# An antibody Fv against a Granulicatella copper ion binding protein

The starting design is an antibody Fv that sits with loops from both VH and VL against a copper ion binding protein from Granulicatella, possibly a single domain of it.

Target: MIKEFKVEGLKCSGCAKAVENAVSAVEGVEKASVDFEAKKLTVEFLQDKAEEQKIIEAVSKAGYQAELA

Starting design: VH: EVQLVESGGGLVQPGGSLRLSCAASGFTFNSPFIHWVRQAPGKGLEWVASIPSLQGITSYADSVKGRFTISADTSKNTAYLQMNSLRAEDTAVYYCAREEFGTNPGGDSSGSYIAYWGQGTLVTVSS VL: DIQMTQSPSSLSASVGDRVTITCRASQSISSYLAWYQQKPGKAPKLLIYSASNLQSGVPSRFSGSRSGTDFTLTISSLQPEDFATYYCQQDRSFPFTFGQGTKVEIK

The two are predicted to dock like this:
């Protein structure tokens, strides 16, 4: 499954990488990619192992804010 | 209530060093961003440095890069600005500032922005 | 770097006047723009975030708008406490940049 999230608090490209790393560590996430210019996170994940809420929580713990686009 | 109190300003000679502190209450430094913004006497506002949550990358204005270091001590809920190799053009009031996340009237995210400012601390660099 | 060009640099107005201050970004910043009020010897105070959202506790006579890269702060009926310097700021990306300020003075 592929879902897109709007991410706030991204003010530099290094911040975008921190979000990618945090989301990639979530169980069931196969790929996480942040488009810094669009402030958008794209996540590919296994539906039976990962939930959208866990992705949002991982972003929040990293110090940013995510919501489904 | 979010409060930010700067300290550590004073008079220093060119080439000297000074460390500013920003004591925070009403939130922890985990998130969101803490910034230093300065204002030379009679001039406008200039962004200096930012530290995001402890997992993020610090950022600096070109005018201070390599001379200033922003840091935080979460056990003291305090951010710092270490200023080295000070120059006359660094003379300013230095403000500590904090972002918050906002929402639009429809409930969706509206960004993060500087919402809270301390009262500032004056740094004077003069022979 | 994103430059913010603010105009006018100063203006004189009377209590009750409608005041308009403009700010232009050198490139697209979406709605990542804030407006601040600063009185002499005081810290800046946030008025508007995300181009048009009124900060809690700010009087409703303040409003913000966006058209492309042009942003406007409007005070619908100027009050005695509104004589101050106003700054726009883009918060889309580092380095954060501010307009040079607009001083609003009593006529």

Numbering runs sequentially along each chain. VH S112 and VL D91, F94 and F96 surround target K11, while VH F101 lies against target E8, Y64 and Q65. CDR-H2 reaches target G14 and A62, and VL Y32 and R92 meet target K39. All structures and outcomes here come from computational prediction and scoring of the interface, not from measurement.

## The VH loops and the surroundings of target K11

How does VH S31D + I57K, in CDR-H1 and CDR-H2, fare? It ranks far lower than the start. Originally VH S31 grazes target G63 and VH I57 rests on target G14, but the mutant cannot be placed reliably. Charges may suit these glycine surfaces poorly, though neither substitution is tested alone.

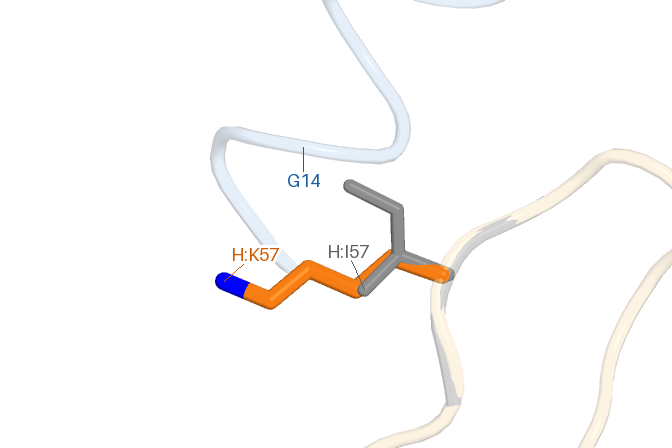
VH I57K near target G14, overlaid on the earlier pose, with the old side chain gray, the new one orange and the target blue. In every panel, a dashed line is a polar contact in that particular model; the text follows the consensus of the predictions, so the two can differ.

What follows from VL D91S in CDR-L3? The calculation strongly disfavors it. The aspartate's backbone hydrogen-bonds to target K11, whereas the mutant has no dependable pose. Serine could offer the same backbone bond, so the acid may help by shaping the loop or attracting the lysine.

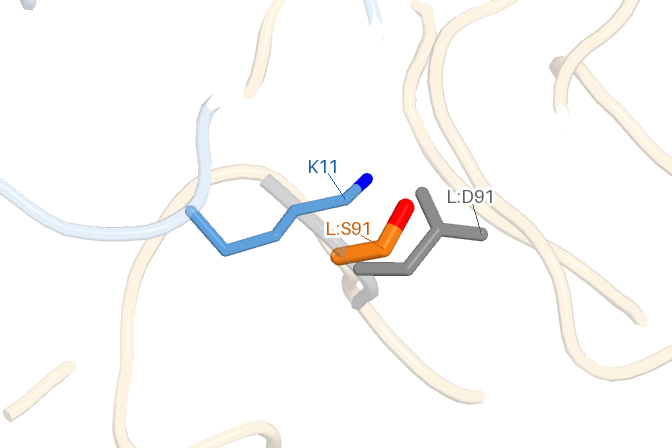
VL D91S beside target K11, overlaid on the earlier pose.

What does VH S112D do in CDR-H3? It is predicted to be very damaging. Serine hydrogen-bonds to target K11 through both backbone and side chain; with aspartate, the pose becomes uncertain. Although an acid complements lysine, it may be crowded here or repelled by nearby target E8.

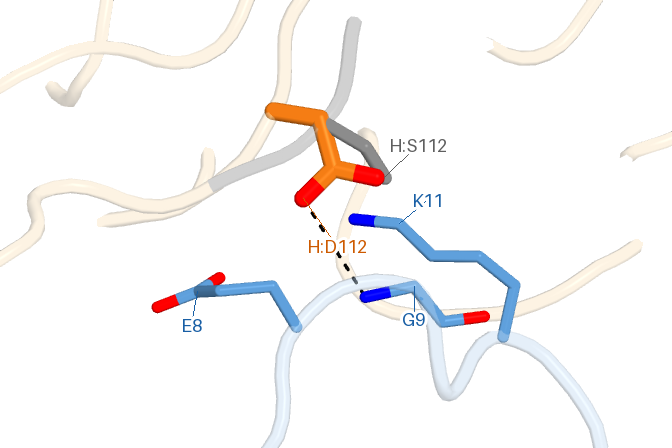
VH S112D with target E8, G9 and K11.

How does VH F33K + E99L, in CDR-H1 and CDR-H3, compare? It is far inferior by the score. The original residues lightly touch target Y64 and K11, respectively, and no convincing complex emerges without them. Adding a base while removing an acid plausibly makes the site less welcoming to target K11.

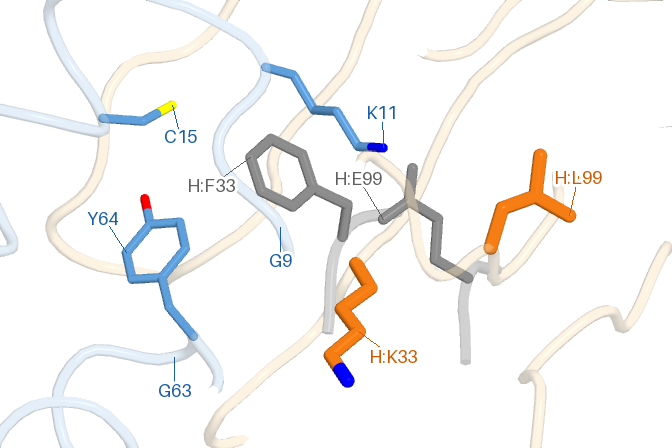
VH F33K + E99L overlaid on the earlier pose, near target K11, C15 and Y64.

What happens with VH P52A in CDR-H2? It is expected to enhance affinity greatly and becomes the best design so far. Both proline and alanine only brush target Y64. Elsewhere, however, VH F33 now packs against target K11 and C15, and VH Q55 hydrogen-bonds to the backbone of target A62. Removing the rigid proline ring may let these neighbors settle.

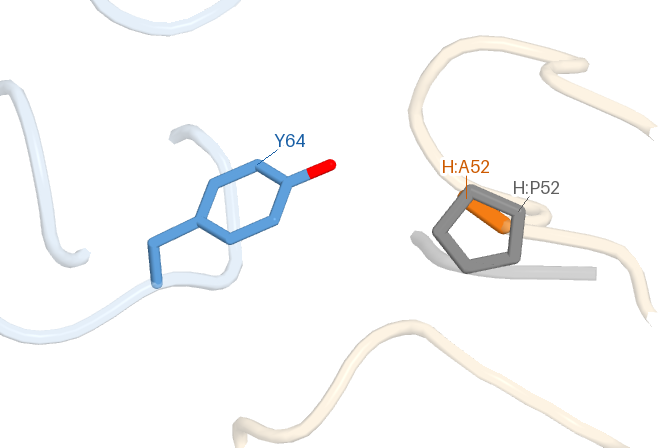
VH P52A beside target Y64.

## The rim of the VH footprint and CDR-L3

With VH P52A carried forward, what does VH L54I + I57L do in CDR-H2? The mutant ranks much lower. VH position 54 loses its light contact with target K61, A62 and G63. VH position 57 withdraws from target C12, G14, C15 and A18, grazing only Y64. Since both side chains stay hydrophobic, their branching probably matters.

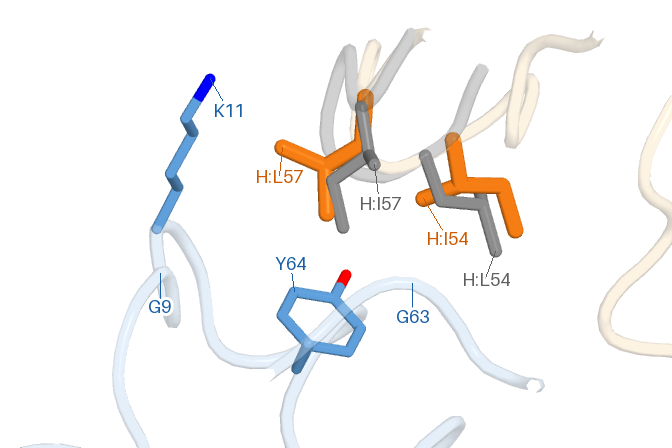
VH L54I + I57L with target G9, K11, G63 and Y64, the old binder overlaid on the new pose.

What is the effect of VH N104D in CDR-H3? It is expected to reduce affinity sharply. Asparagine skims target K6, while aspartate finds no lasting partner. VH S109 also loses hydrogen bonds to target K6 and Q65. The added charge may rearrange the loop, outweighing relief of the repulsion between VH D108 and target E67.

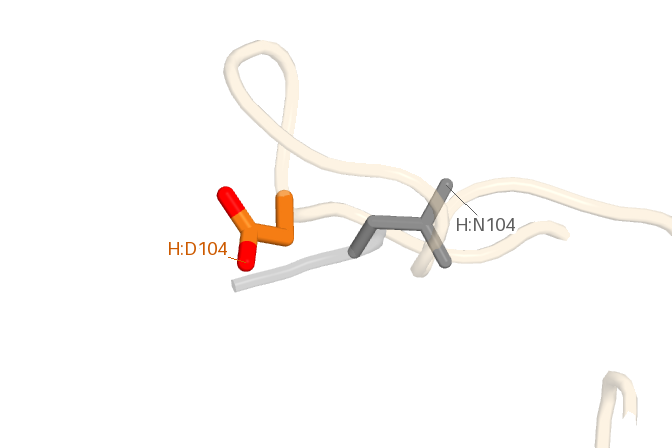
VH N104D, with the old binder overlaid on the new pose.

Where does VH N30R + E99D, in CDR-H1 and CDR-H3, rank? It ranks about level with the best design so far and is not kept. Arginine grazes target G63 as asparagine does. The shorter acid loses its faint contact with target K11, and a salt bridge from VH D108 to target K6 disappears, with no evident net cost.

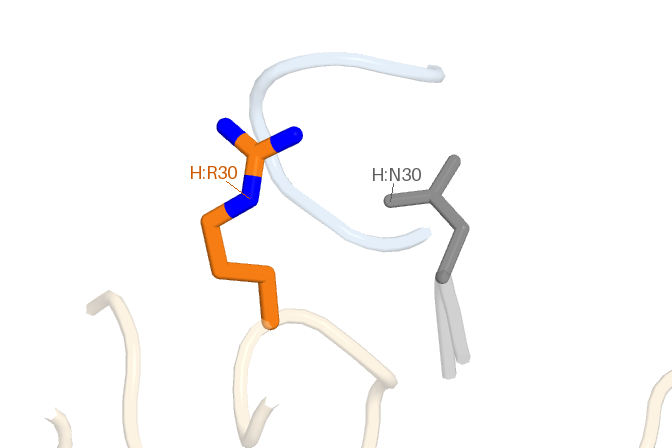
VH N30R, with the old binder overlaid on the new pose.

What if VH N30R is paired with VL F96Y in CDR-L3? This pair is predicted to be advantageous, and both join VH P52A in the best design so far. Arginine again just brushes target G63, and tyrosine lies against target K11 as phenylalanine does, adding a hydroxyl. These contacts do not explain the gain, and neither substitution can be credited alone.

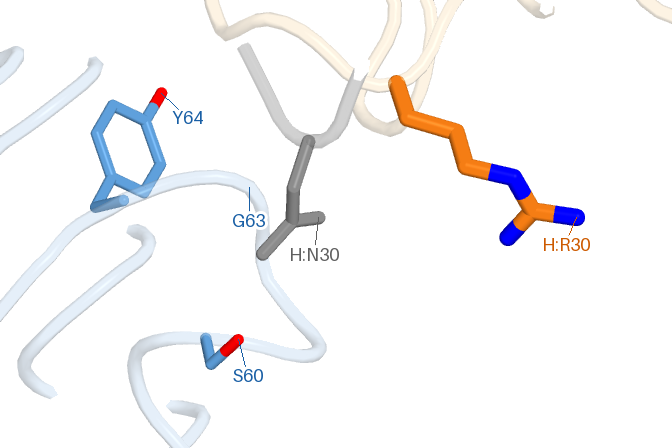
VH N30R with target S60, G63 and Y64.

## Aromatic packing and its neighbors

On this background, how does VH F33R + D108T, in CDR-H1 and CDR-H3, perform? It is heavily disfavored by the calculation. The pose shifts, and ring packing on target K11 and C15 gives way to an arginine hydrogen bond with the backbone of target S60. Threonine removes a like-charge approach to target E67. Both mutants with a base at VH position 33 fare badly, suggesting a preference for the ring, though each carries a second substitution.

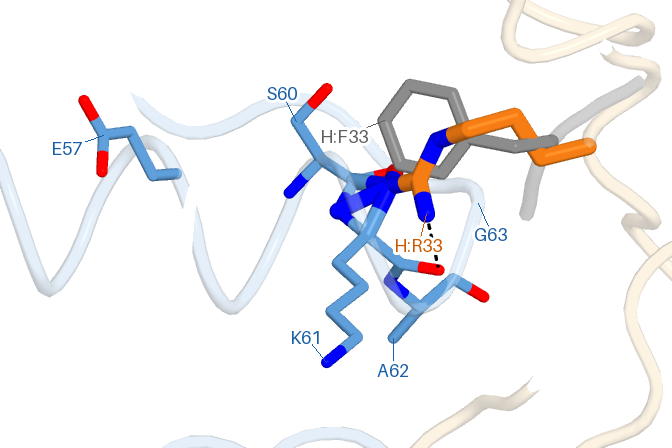
VH F33R with target E57, S60 and K61, the old binder overlaid on the new pose.

What comes of VL Y96W in CDR-L3? It ranks far lower. Tryptophan still lies against target K11, but VH S112 and VL D91 lose their backbone hydrogen bonds to that lysine, and VL Y32 stops packing on target E8. The larger ring probably distorts the site, despite new packing of VH P32 and F33 on target G63 and Y64.

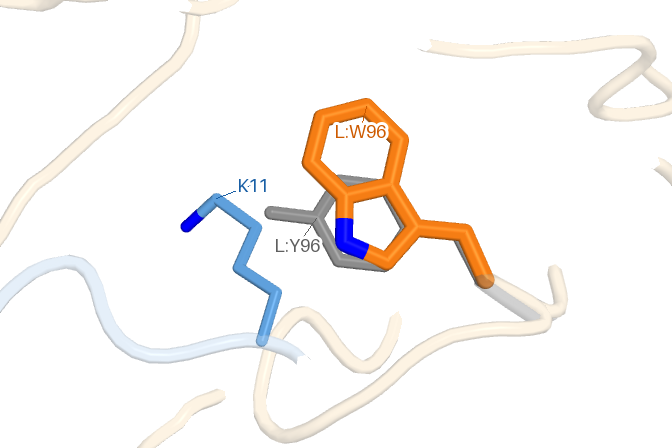
VL Y96W beside target K11.

How does VH Q55F + VL S93W, in CDR-H2 and CDR-L3, turn out? A large reduction in affinity is expected. Phenylalanine covers target A18 and A62 but cannot make glutamine's hydrogen bond. Tryptophan replaces serine's light touch with packing on target K11, F36 and E37. Meanwhile, VL R92 loses its salt bridge to target E37, and VH F101 leaves target G9. Added bulk apparently fails to repay the lost polar contacts.

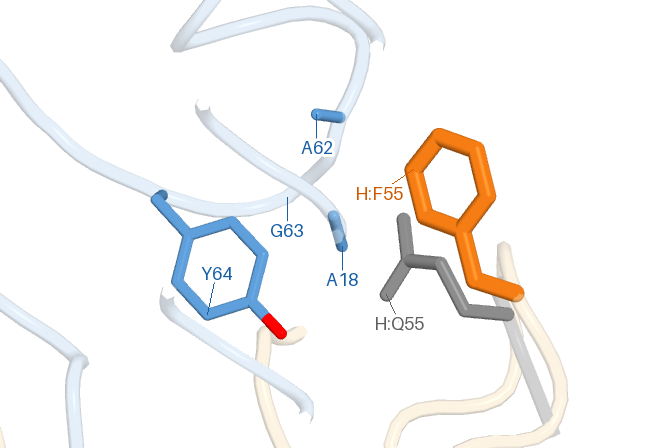
VH Q55F with target A18, A62, G63 and Y64.

What about VH S31E + L54F, in CDR-H1 and CDR-H2? By the score, it is greatly inferior. Glutamate still skims target G63, while the new phenylalanine brushes target K61 and A62 but misses G63. VH F101 also loses its packing on target G9. Such small changes do not readily account for the drop.

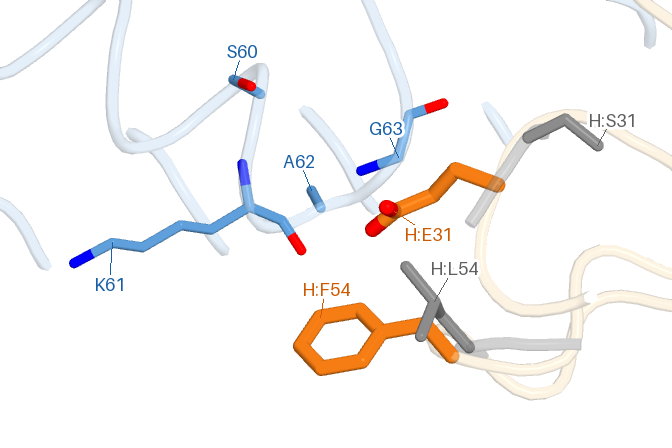
VH S31E + L54F with target S60, K61, A62 and G63.

## Around target E8 and K39

What does VH F101Q do in CDR-H3? It is predicted to be highly damaging. A ring spanning target E8, G9, Y64 and Q65 is traded for a hydrogen bond to the backbone of target G63. VH F33 and I57 gain packing, but VH S109 loses its bond to target Q65 and VL Y32 its packing on target K39. This patch seems to suit a broad, flat side chain.

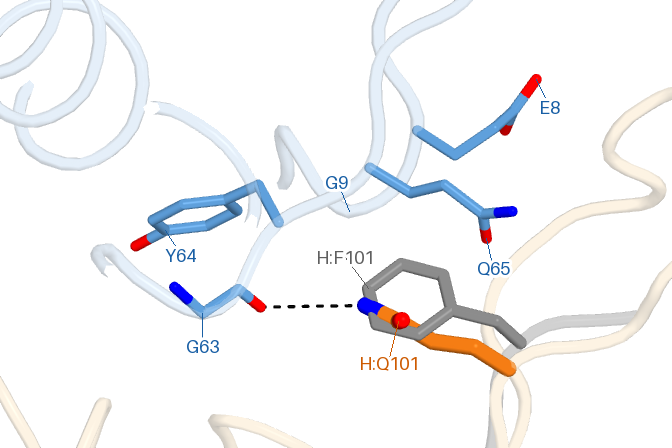
VH F101Q with target E8, G9, G63, Y64 and Q65.

How does VH G111P + VL Y32D, in CDR-H3 and CDR-L1, compare? It ranks lower. Proline grazes target E8 much as glycine does, but aspartate gives up tyrosine's hydrogen bond to target E8 and its packing on E8 and K39. Target Q65 switches from VH S109 to the VH S110 backbone, VH S112 loses its backbone bond to target K11, and the VL R92 salt bridge breaks. Either the missing ring or a stiffened loop could contribute.

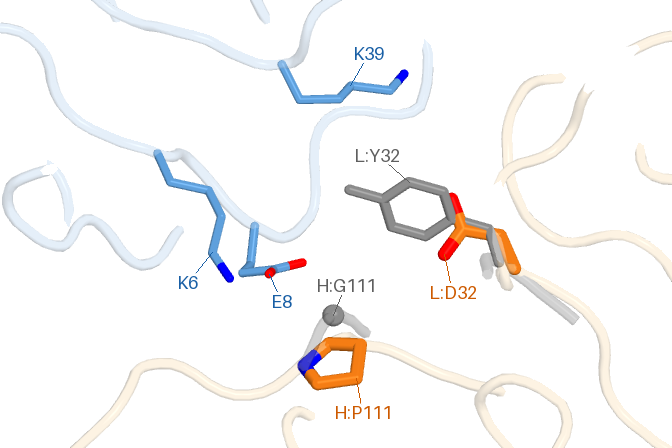
VH G111P + VL Y32D with target K6, E8 and K39.

What results from VH S112A + VL S93D, in CDR-H3 and CDR-L3? It is predicted to be tolerated, ranking about the same, and is not kept. Alanine retains only the backbone bond to target K11. Where serine makes light contact, aspartate packs on target F36 and forms a salt bridge with K39, but approaches the like charge of E37. VH I57 gains packing on target G14 as VL Y32 loses it on target K39, so gains and losses may cancel.

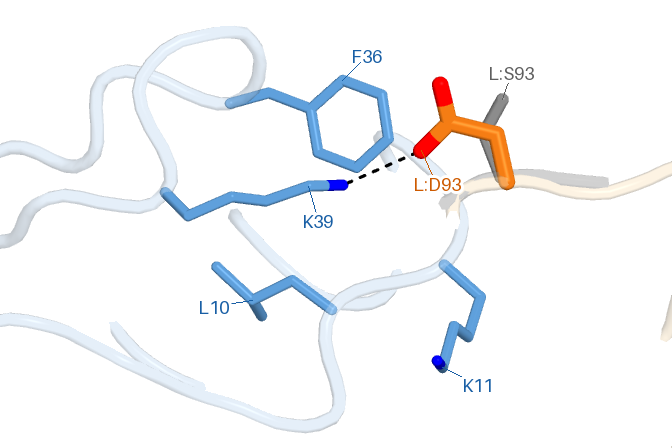
VL S93D with target L10, K11, F36 and K39.

## The whole interface

The best design overall carries VH N30R + VH P52A + VL F96Y. It ranks far higher than the start, and its interface is predicted with confidence.

Final design: VH: EVQLVESGGGLVQPGGSLRLSCAASGFTFRSPFIHWVRQAPGKGLEWVASIASLQGITSYADSVKGRFTISADTSKNTAYLQMNSLRAEDTAVYYCAREEFGTNPGGDSSGSYIAYWGQGTLVTVSS VL: DIQMTQSPSSLSASVGDRVTITCRASQSISSYLAWYQQKPGKAPKLLIYSASNLQSGVPSRFSGSRSGTDFTLTISSLQPEDFATYYCQQDRSFPYTFGQGTKVEIK

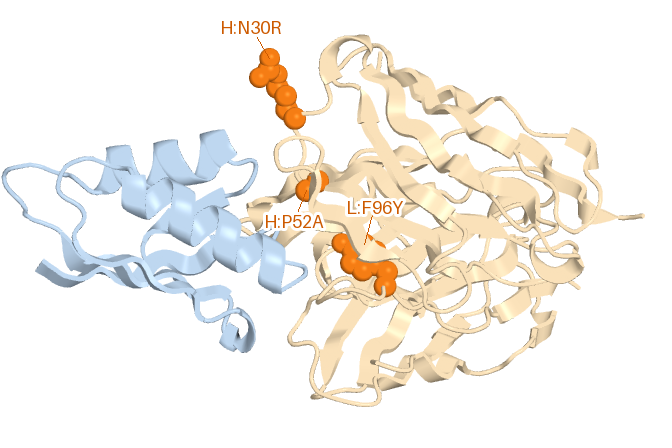
The final complex, with the target pale blue, the binder pale orange and the substituted side chains as orange spheres.

The predictions favor enclosing target K11 with aromatic rings at VH 33, VL 94 and VL 96, along with backbone hydrogen bonds from VH 112, VL 91 and VL 94. VH E99 adds a salt bridge, and VH 112 is best kept small and neutral.

Around that center, they favor phenylalanine at VH 101 against target E8 and Y64, tyrosine at VL 32 between target E8 and K39, and alanine over proline at VH 52. Polar links from VH Q55, VH S109 and VL R92 to target A62, Q65 and E37 complete the interface.

The calculation argues against new acids at VH 104 or 112, serine at VL 91 and tryptophan at VL 96. With less certainty, because the substitutions come in pairs, it also disfavors bases at VH 33 and reshaped side chains at VH 54, 55 and 57.